# Fitting an antibody to the toxin RelE

RelE is the toxin of a bacterial toxin-antitoxin pair, or addiction module. The site considered here consists mostly of strands and loops, and the binder is an antibody Fv.

Target sequence: MYMAWRIEYSAEAFATLRRIPANLARTIRGKVERLAADPYAPNNNVRALKGRSGYRLRVGNWRVLYELRGDALLVHVMAVAPRGGAYD

Starting design: VH: QVQLVQSGAEVKKPGSSVKVSCKASGGNFRNKIVHWVRQAPGQGLEYLGYIDINFGQANYNEKFKGRVTITADKSTSTAYMELSSLRSEDTAVYYCARYVATSPGTVTLYWGQGTMVTVSS VL: DVVMTQSPLSLPVTLGQPASISCRSSQSLVSSYGINFLYWFQQRPGQSPRRLIYKASNRDSGVPDRFSGSGSGTDFTLKISRVEAEDVGVYYCMQYLQTLWTFGQGTKLEIK

A model of the two together, with the target as the first chain:
Amino acid sequence: MYMAWRIEYSAEAFATLRRIPANLARTIRGKVERLAADPYAPNNNVRALKGRSGYRLRVGNWRVLYELRGDALLVHVMAVAPRGGAYD
Amino acid sequence: QVQLVQSGAEVKKPGSSVKVSCKASGGNFRNKIVHWVRQAPGQGLEYLGYIDINFGQANYNEKFKGRVTITADKSTSTAYMELSSLRSEDTAVYYCARYVATSPGTVTLYWGQGTMVTVSS
Amino acid sequence: DVVMTQSPLSLPVTLGQPASISCRSSQSLVSSYGINFLYWFQQRPGQSPRRLIYKASNRDSGVPDRFSGSGSGTDFTLKISRVEAEDVGVYYCMQYLQTLWTFGQGTKLEIK
Repeated sequence: MYMAWRIEYSAEAFATLRRIPANLARTIRGKVERLAADPYAPNNNVRALKGRSGYRLRVGNWRVLYELRGDALLVHVMAVAPRGGAYD
Repeated sequence: QVQLVQSGAEVKKPGSSVKVSCKASGGNFRNKIVHWVRQAPGQGLEYLGYIDINFGQANYNEKFKGRVTITADKSTSTAYMELSSLRSEDTAVYYCARYVATSPGTVTLYWGQGTMVTVSS
Repeated sequence: DVVMTQSPLSLPVTLGQPASISCRSSQSLVSSYGINFLYWFQQRPGQSPRRLIYKASNRDSGVPDRFSGSGSGTDFTLKISRVEAEDVGVYYCMQYLQTLWTFGQGTKLEIK
């Protein structure tokens, strides 16, 4: 059985997930958990960021910005932000 | 058996370019990042950069930006490192490296065998 | 840019005696989620490098327990409790907190 990648949320991402409506936070966490099962599985909502390291996962009008730490099979969620914010 | 197999040794003239390949075989490479490192004779390890072979995203050590290009062919699980405008100081063994999950919870770093690039007139 | 500084650069050791190698970074290597992204590598003569220690203190598979890593933030140490002949080589610390690796200068361990 393949191990899912571990998930770690930054303090910023965790704070955002606590602040937004619970049903939205649950949806975002669930999508991140599905991503972590195989971060390189085909997924139309995933793109590598332009001009920098990292990736974004689109969840509705929200974006999950993350890094993949292959040294630990770790998905590090850096930020959770609405579309059109400072993180693009 | 997990292996990273690099292309053979090269002798180059100053001002030319070299392209080293690194092909993964014999394993399930869940992590798609290929790292490139070099080592001049008698010197320490020096990081060049990496590529995510799934997305084609590459990032470089600023020291080499403008001279190094890292590319990949996803279909063959092969990464390439090209260094241009070669100088004698670029004489080194060039390594690729990748992380591979070897058991539940355990990730090991595998290295290619190294490619000697000699730059001489 | 993170600068990694090792000391000593040359370490002659008598067989069976302990050895200690220091690594200092110009910036903290602790992630926002509490992990130290500091790694130790061994390179035996004529061989590719081999990772010994990951995340500051965890031994890689197959690494003898005479090797141990410690430290946090900016100051890290690799210890060999009893040096054996097979331990001859160069030891590097490396940071992987940022997306690009940075190596220390290396410490050459020799049997005197």

H: and L: mark the antibody's heavy and light chains, numbered sequentially rather than by an antibody scheme. Unprefixed residues belong to RelE. Every structure and effect on binding here is computed by a model, not measured. Each round tests swaps on the running best, initially the starting design, and they carry forward only where stated.

## Round 1: L:Y33W + L:Y96D + L:T99L

L:Tyr33 rests against Glu8, Leu74 and His76, L:Tyr96 meets Arg69 and Asp71, and L:Thr99 touches Ser53. What happens when all three change?

Prediction: a large loss. The model cannot place the antibody reliably, so no single swap can be blamed.

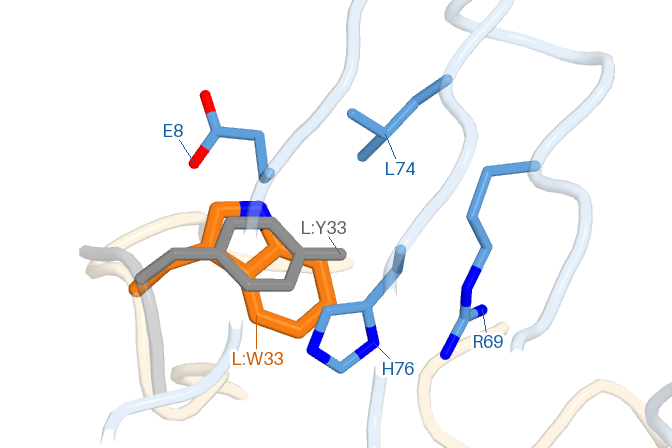
L:Y33W near Glu8, Leu74 and His76, with the old side chain gray, the new orange and target residues blue. Only one of the repeated predictions is pictured each time, with dashes for its possible hydrogen bonds; the description keeps to bonds found in a majority of the models.

## Round 2: H:N31H + H:D52V + L:Y33T

H:Asn31 touches Gly70, H:Asp52 hydrogen-bonds to Tyr40 and Tyr55, and L:Tyr33 covers Glu8. How do these swaps fare?

Prediction: the modelled interaction gets much weaker, with no convincing arrangement. Valine cannot make aspartate's hydrogen bonds, which may contribute.

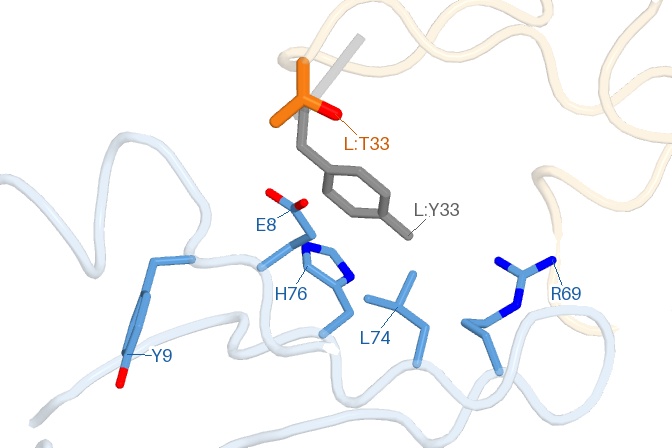
L:Y33T laid onto the earlier design's pose, beside Glu8, Leu74 and His76.

## Round 3: H:N28W + H:K32I + L:T99I

H:Asn28 lies against Tyr2, H:Lys32 against Tyr40 and L:Thr99 against Ser53. What if all three become hydrophobic?

Prediction: a far poorer predicted binder. Its placement is too uncertain for contacts to explain why.

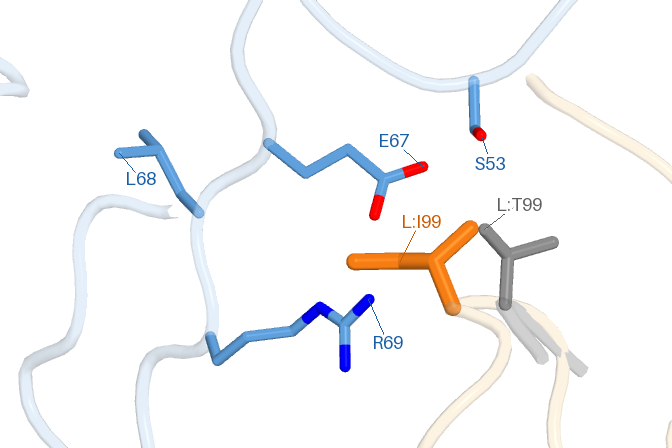
L:T99I beside Ser53, Glu67 and Arg69.

## Round 4: L:Y33F

L:Tyr33, in CDR-L1, sits over the strand bearing Glu8 and reaches Leu74 and His76. What does removing its hydroxyl do?

Prediction: essentially no change. Phenylalanine contacts Glu8 and Tyr9, suggesting that the ring suffices in this design.

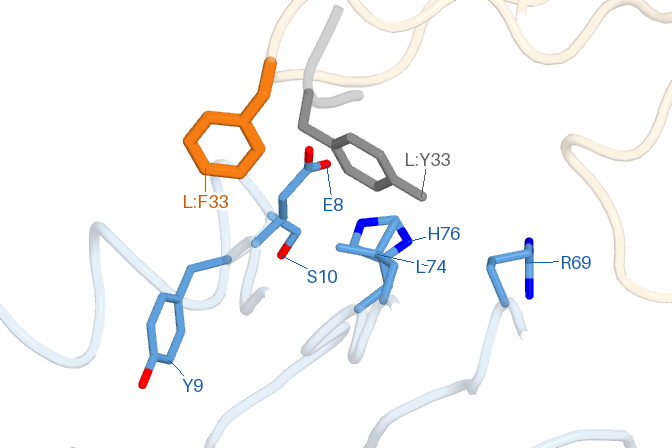
L:Y33F among Glu8, Tyr9, Leu74 and His76.

## Round 5: L:F37Y

L:Phe37, also in CDR-L1, leans on Arg69. What does adding a hydroxyl do?

Prediction: a gain, making this the running best. L:Tyr37 hydrogen-bonds to Glu8 and touches Asp71, while L:Ser32 gains a bond to Tyr9's backbone. The hydroxyl probably helps by giving Glu8's carboxylate a donor.

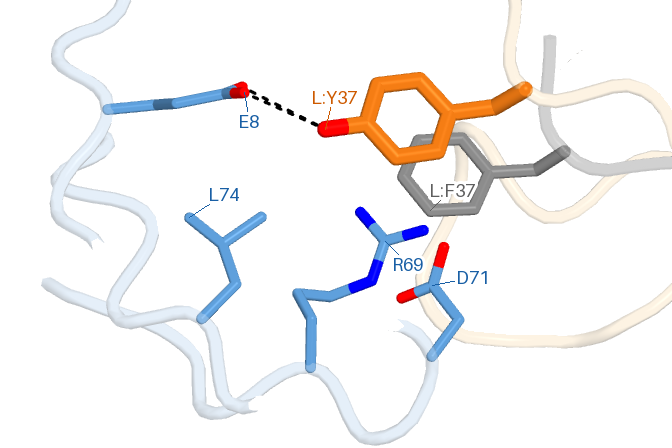
L:F37Y with Glu8, Arg69 and Asp71.

## Round 6: H:N31S

H:Asn31, in CDR-H1, now only grazes Trp5, Arg69, Gly70 and Leu73. How does a smaller residue fare?

Prediction: the modelled interaction gets stronger, and the swap is kept. Serine also makes little contact, but H:Lys32's backbone gains a hydrogen bond to Tyr40, and H:Val107 reaches Leu73. A small side chain may let its neighbours settle.

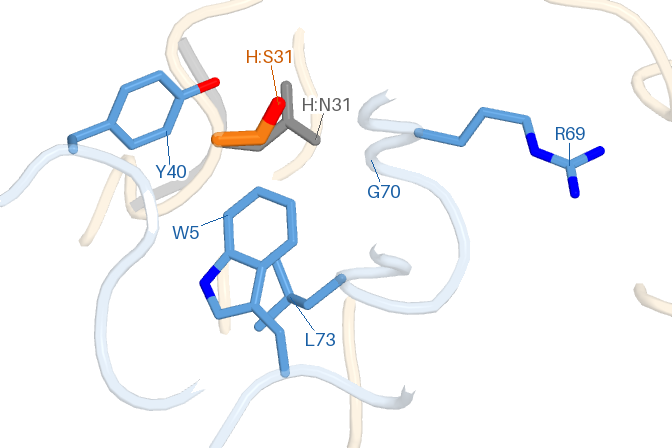
H:N31S near Trp5, Tyr40, Gly70 and Leu73.

## Round 7: H:I33L + H:S103P + L:L97I

H:Ile33 touches Leu68, H:Ser103 in CDR-H3 has no consistent partner, and L:Leu97 bonds through its backbone to Arg69. What comes of changing them together?

Prediction: beneficial, so all three join the running best. H:Pro103 rests on Tyr2, H:Leu33 only skims the target, and L:Ile97 keeps the backbone bond. Proline often sits well against aromatic rings, though its contribution is not isolated here.

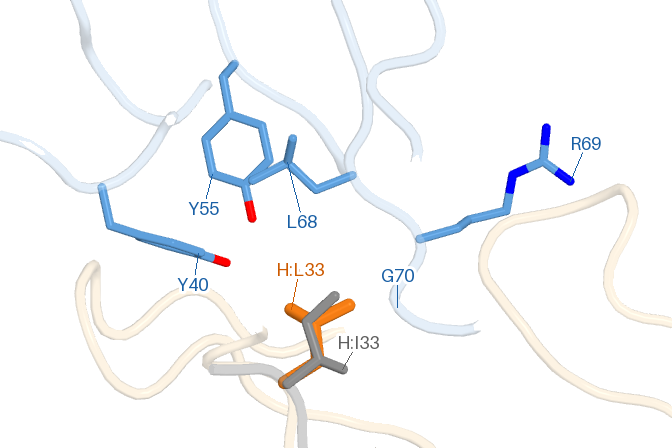
H:I33L near Tyr40, Tyr55 and Leu68.

## Round 8: L:Y33F + L:Y37F + L:I97V

L:Tyr33 now touches Glu8, Tyr9 and Phe14 and bonds to Tyr9's backbone. L:Tyr37 bonds to Arg6 and Glu8, and L:Ile97 to Arg69. What if each is trimmed?

Prediction: a large loss. L:Phe33 stays on Glu8 and L:Val97 keeps its backbone bond, but L:Phe37 scarcely reaches the target. Given rounds 4 and 5, L:Tyr37's hydroxyl is the leading suspect, although L:Tyr33's may now matter too.

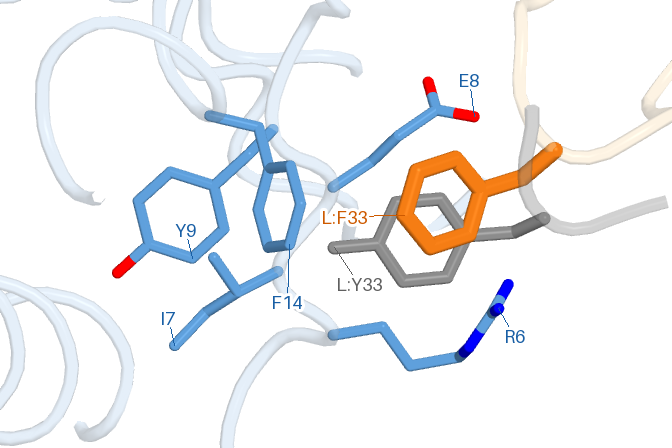
L:Y33F with Glu8, Tyr9 and Phe14.

## Round 9: H:N54Y + H:Y99W + L:I97V

H:Asn54 touches Tyr40, H:Tyr99 covers Gly70 and Asp71, and L:Ile97's backbone holds Arg69. What do two larger side chains and a smaller one do?

Prediction: neutral overall. Both aromatics keep their predecessors' partners, while L:Val97 only brushes Arg69. The two heavy-chain positions seem to have room to spare.

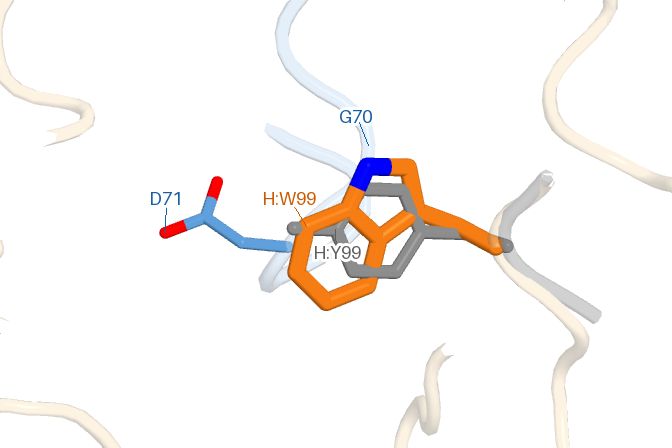
H:Y99W beside Gly70 and Asp71.

## Round 10: H:D52N

H:Asp52, in CDR-H2, nestles against Tyr40 and Tyr55 and hydrogen-bonds to both. How does its uncharged counterpart compare?

Prediction: strongly deleterious, leaving no dependable model of the complex. A carboxylate probably accepts bonds from both tyrosine hydroxyls better than an amide can, which also fits the valine variant in round 2.

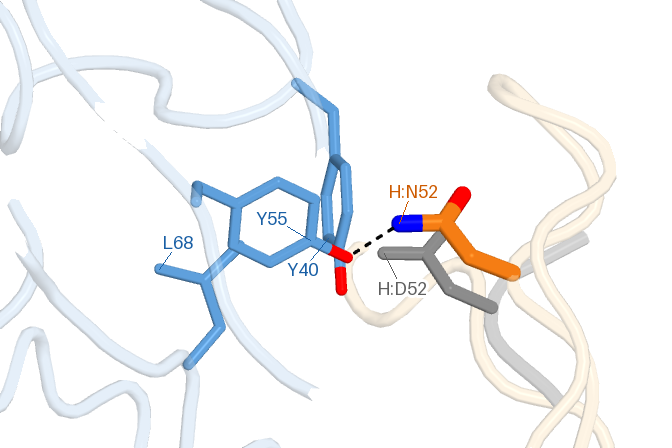
H:D52N with Tyr40, Tyr55 and Leu68.

## Round 11: H:S31W

H:Ser31 sits at the edge of contact with Trp5, Tyr40, Gly70 and Leu73. What happens with a large aromatic here?

Prediction: a much poorer predicted binder. Tryptophan presses against Trp5, Tyr40 and Leu73, while neighbouring H:Arg30 trades its bonds to the Met3 and Ala37 backbones for a salt bridge with Asp38. Bulk here probably disturbs the loop's fit, outweighing the added contact.

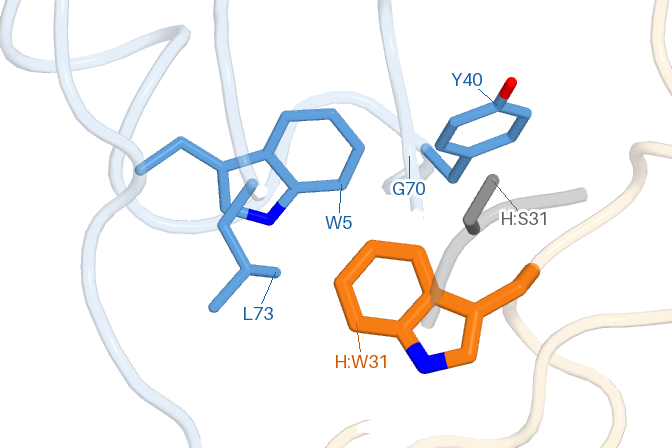
H:S31W among Trp5, Tyr40 and Leu73.

## Round 12: H:R30E + H:S31M + L:Y96Q

Besides those backbone bonds, H:Arg30 touches Tyr2 and Leu73. H:Ser31 makes little contact, and L:Tyr96 lies along Arg69, Gly70 and Asp71. How does this combination fare?

Prediction: the modelled interaction gets far weaker. H:Glu30 bonds to Trp5, H:Met31 meets Trp5, Gly70 and Leu73, and L:Gln96 lacks the bond to Gly70. The bulk of H:Met31 could hurt, as could the charge reversal or the lost ring.

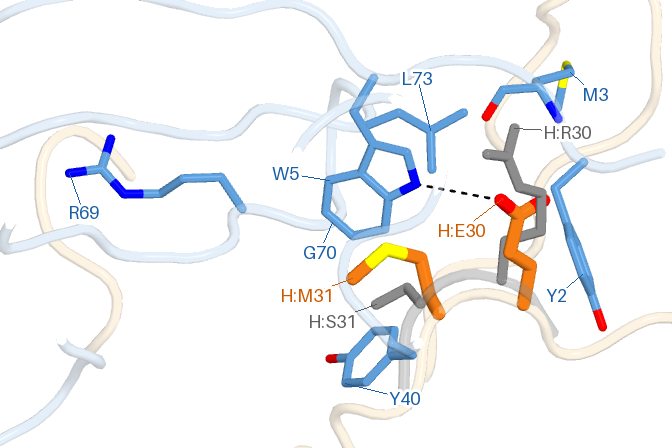
H:R30E + H:S31M near Tyr2, Met3, Trp5 and Leu73.

## Round 13: H:V107F

H:Val107, in CDR-H3, contacts the loop residues Asp71 and Leu73. What does a bigger hydrophobic side chain do?

Prediction: a loss. Phenylalanine adds Ala72, but elsewhere H:Asn28 loses its bond to Tyr2 and H:Asp52 sits less closely against Tyr55. The ring may nudge the whole interface out of place.

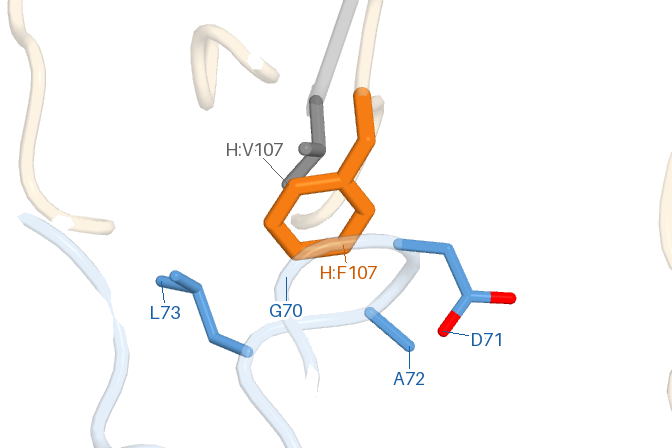
H:V107F with Asp71, Ala72 and Leu73.

## Round 14: H:R30Y + H:Y99S + H:G105Y

H:Arg30 holds the Met3 and Ala37 backbones, H:Tyr99 covers Gly70 and Asp71, and H:Gly105 grazes Met3. What follows from swapping all three?

Prediction: about level with the running best. H:Tyr30 touches Met1, H:Tyr105 touches Ala4, and both H:Ser99 and H:His35 hydrogen-bond to Asp71. New contacts may offset those lost.

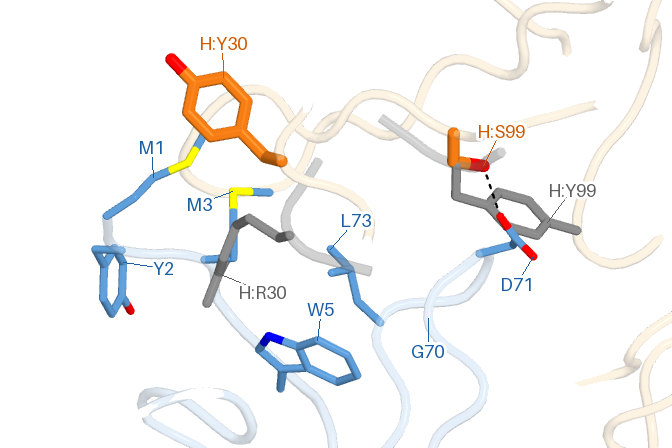
H:R30Y + H:Y99S with Met1, Met3, Gly70 and Asp71.

## Round 15: H:N28T

H:Asn28 both touches and hydrogen-bonds to Tyr2. How does threonine compare?

Prediction: neutral. Threonine keeps the contact without the bond, suggesting that this bond contributes little.

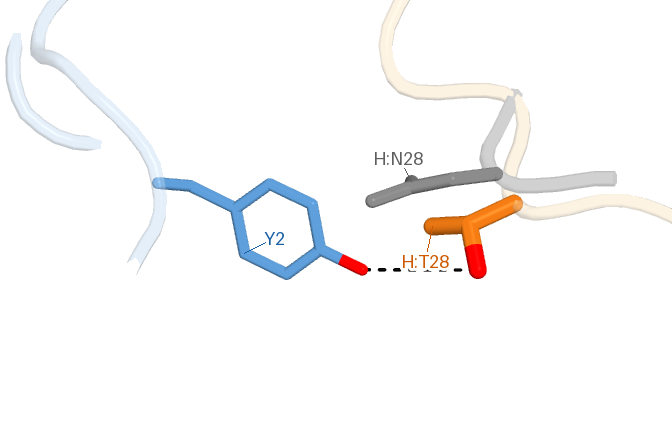
H:N28T beside Tyr2.

## Round 16: H:F55P

H:Phe55, in CDR-H2, sits among Tyr40, Val46, Ala48 and Tyr55. What does proline do here?

Prediction: the swap is expected to weaken binding greatly. Proline reaches only Tyr55. It probably leaves this hydrophobic patch uncovered and may also distort the loop.

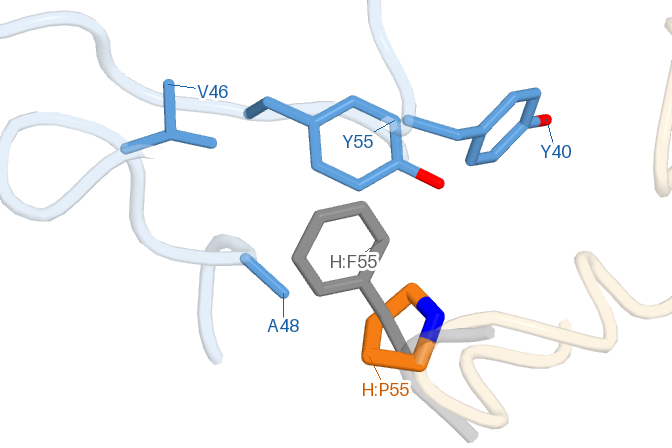
H:F55P among Tyr40, Val46, Ala48 and Tyr55.

## Round 17: H:K32R

H:Lys32 lies against Tyr40. What happens with another positively charged side chain?

Prediction: a large loss. Arginine still touches Tyr40, and L:Tyr33 loses contact with Phe14. These small changes do not explain so large an effect.

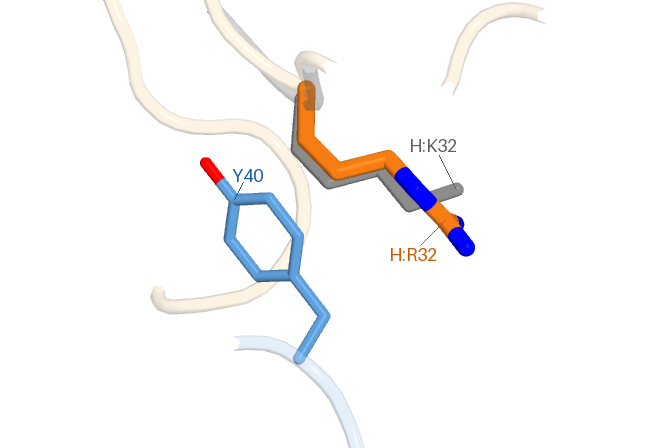
H:K32R beside Tyr40.

## The overall best and what RelE wants

The design from round 7 ranks highest and is a far better predicted binder than the start. It carries H:N31S + H:I33L + H:S103P + L:F37Y + L:L97I.

Final design: VH: QVQLVQSGAEVKKPGSSVKVSCKASGGNFRSKLVHWVRQAPGQGLEYLGYIDINFGQANYNEKFKGRVTITADKSTSTAYMELSSLRSEDTAVYYCARYVATPPGTVTLYWGQGTMVTVSS VL: DVVMTQSPLSLPVTLGQPASISCRSSQSLVSSYGINYLYWFQQRPGQSPRRLIYKASNRDSGVPDRFSGSGSGTDFTLKISRVEAEDVGVYYCMQYIQTLWTFGQGTKLEIK

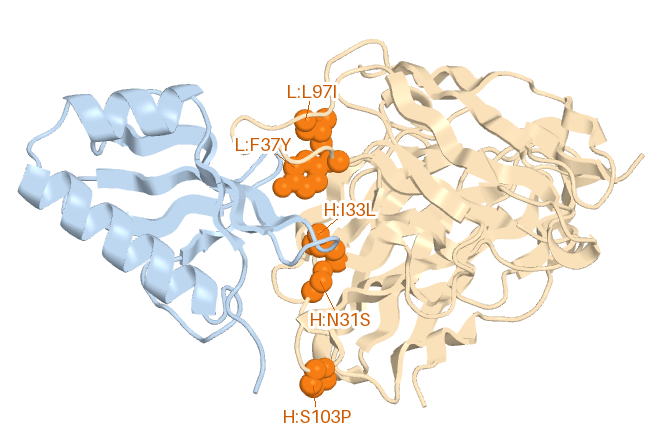
The final complex, with RelE pale blue, the antibody pale orange and side chains that differ from the start as orange spheres.

Around Tyr40 and Tyr55, the predictions favor a carboxylate at H:52 to accept hydrogen bonds, phenylalanine at H:55 to cover the hydrophobic patch, and lysine at H:32. At the strand bearing Glu8, they favor tyrosine's hydroxyl at L:37 and a ring the size of tyrosine's at L:33. Near Leu73 they prefer compact residues: serine at H:31 and valine at H:107. Proline at H:103, against Tyr2, is supported only as part of a combination.

H:28 tolerates threonine, and H:54 and H:99 appear adaptable in combined swaps. The predictions argue against bulk at H:31 or H:107, even when it adds contacts, and against proline at H:55. They also disfavor the seemingly conservative H:D52N and H:K32R, each a large predicted loss on its own.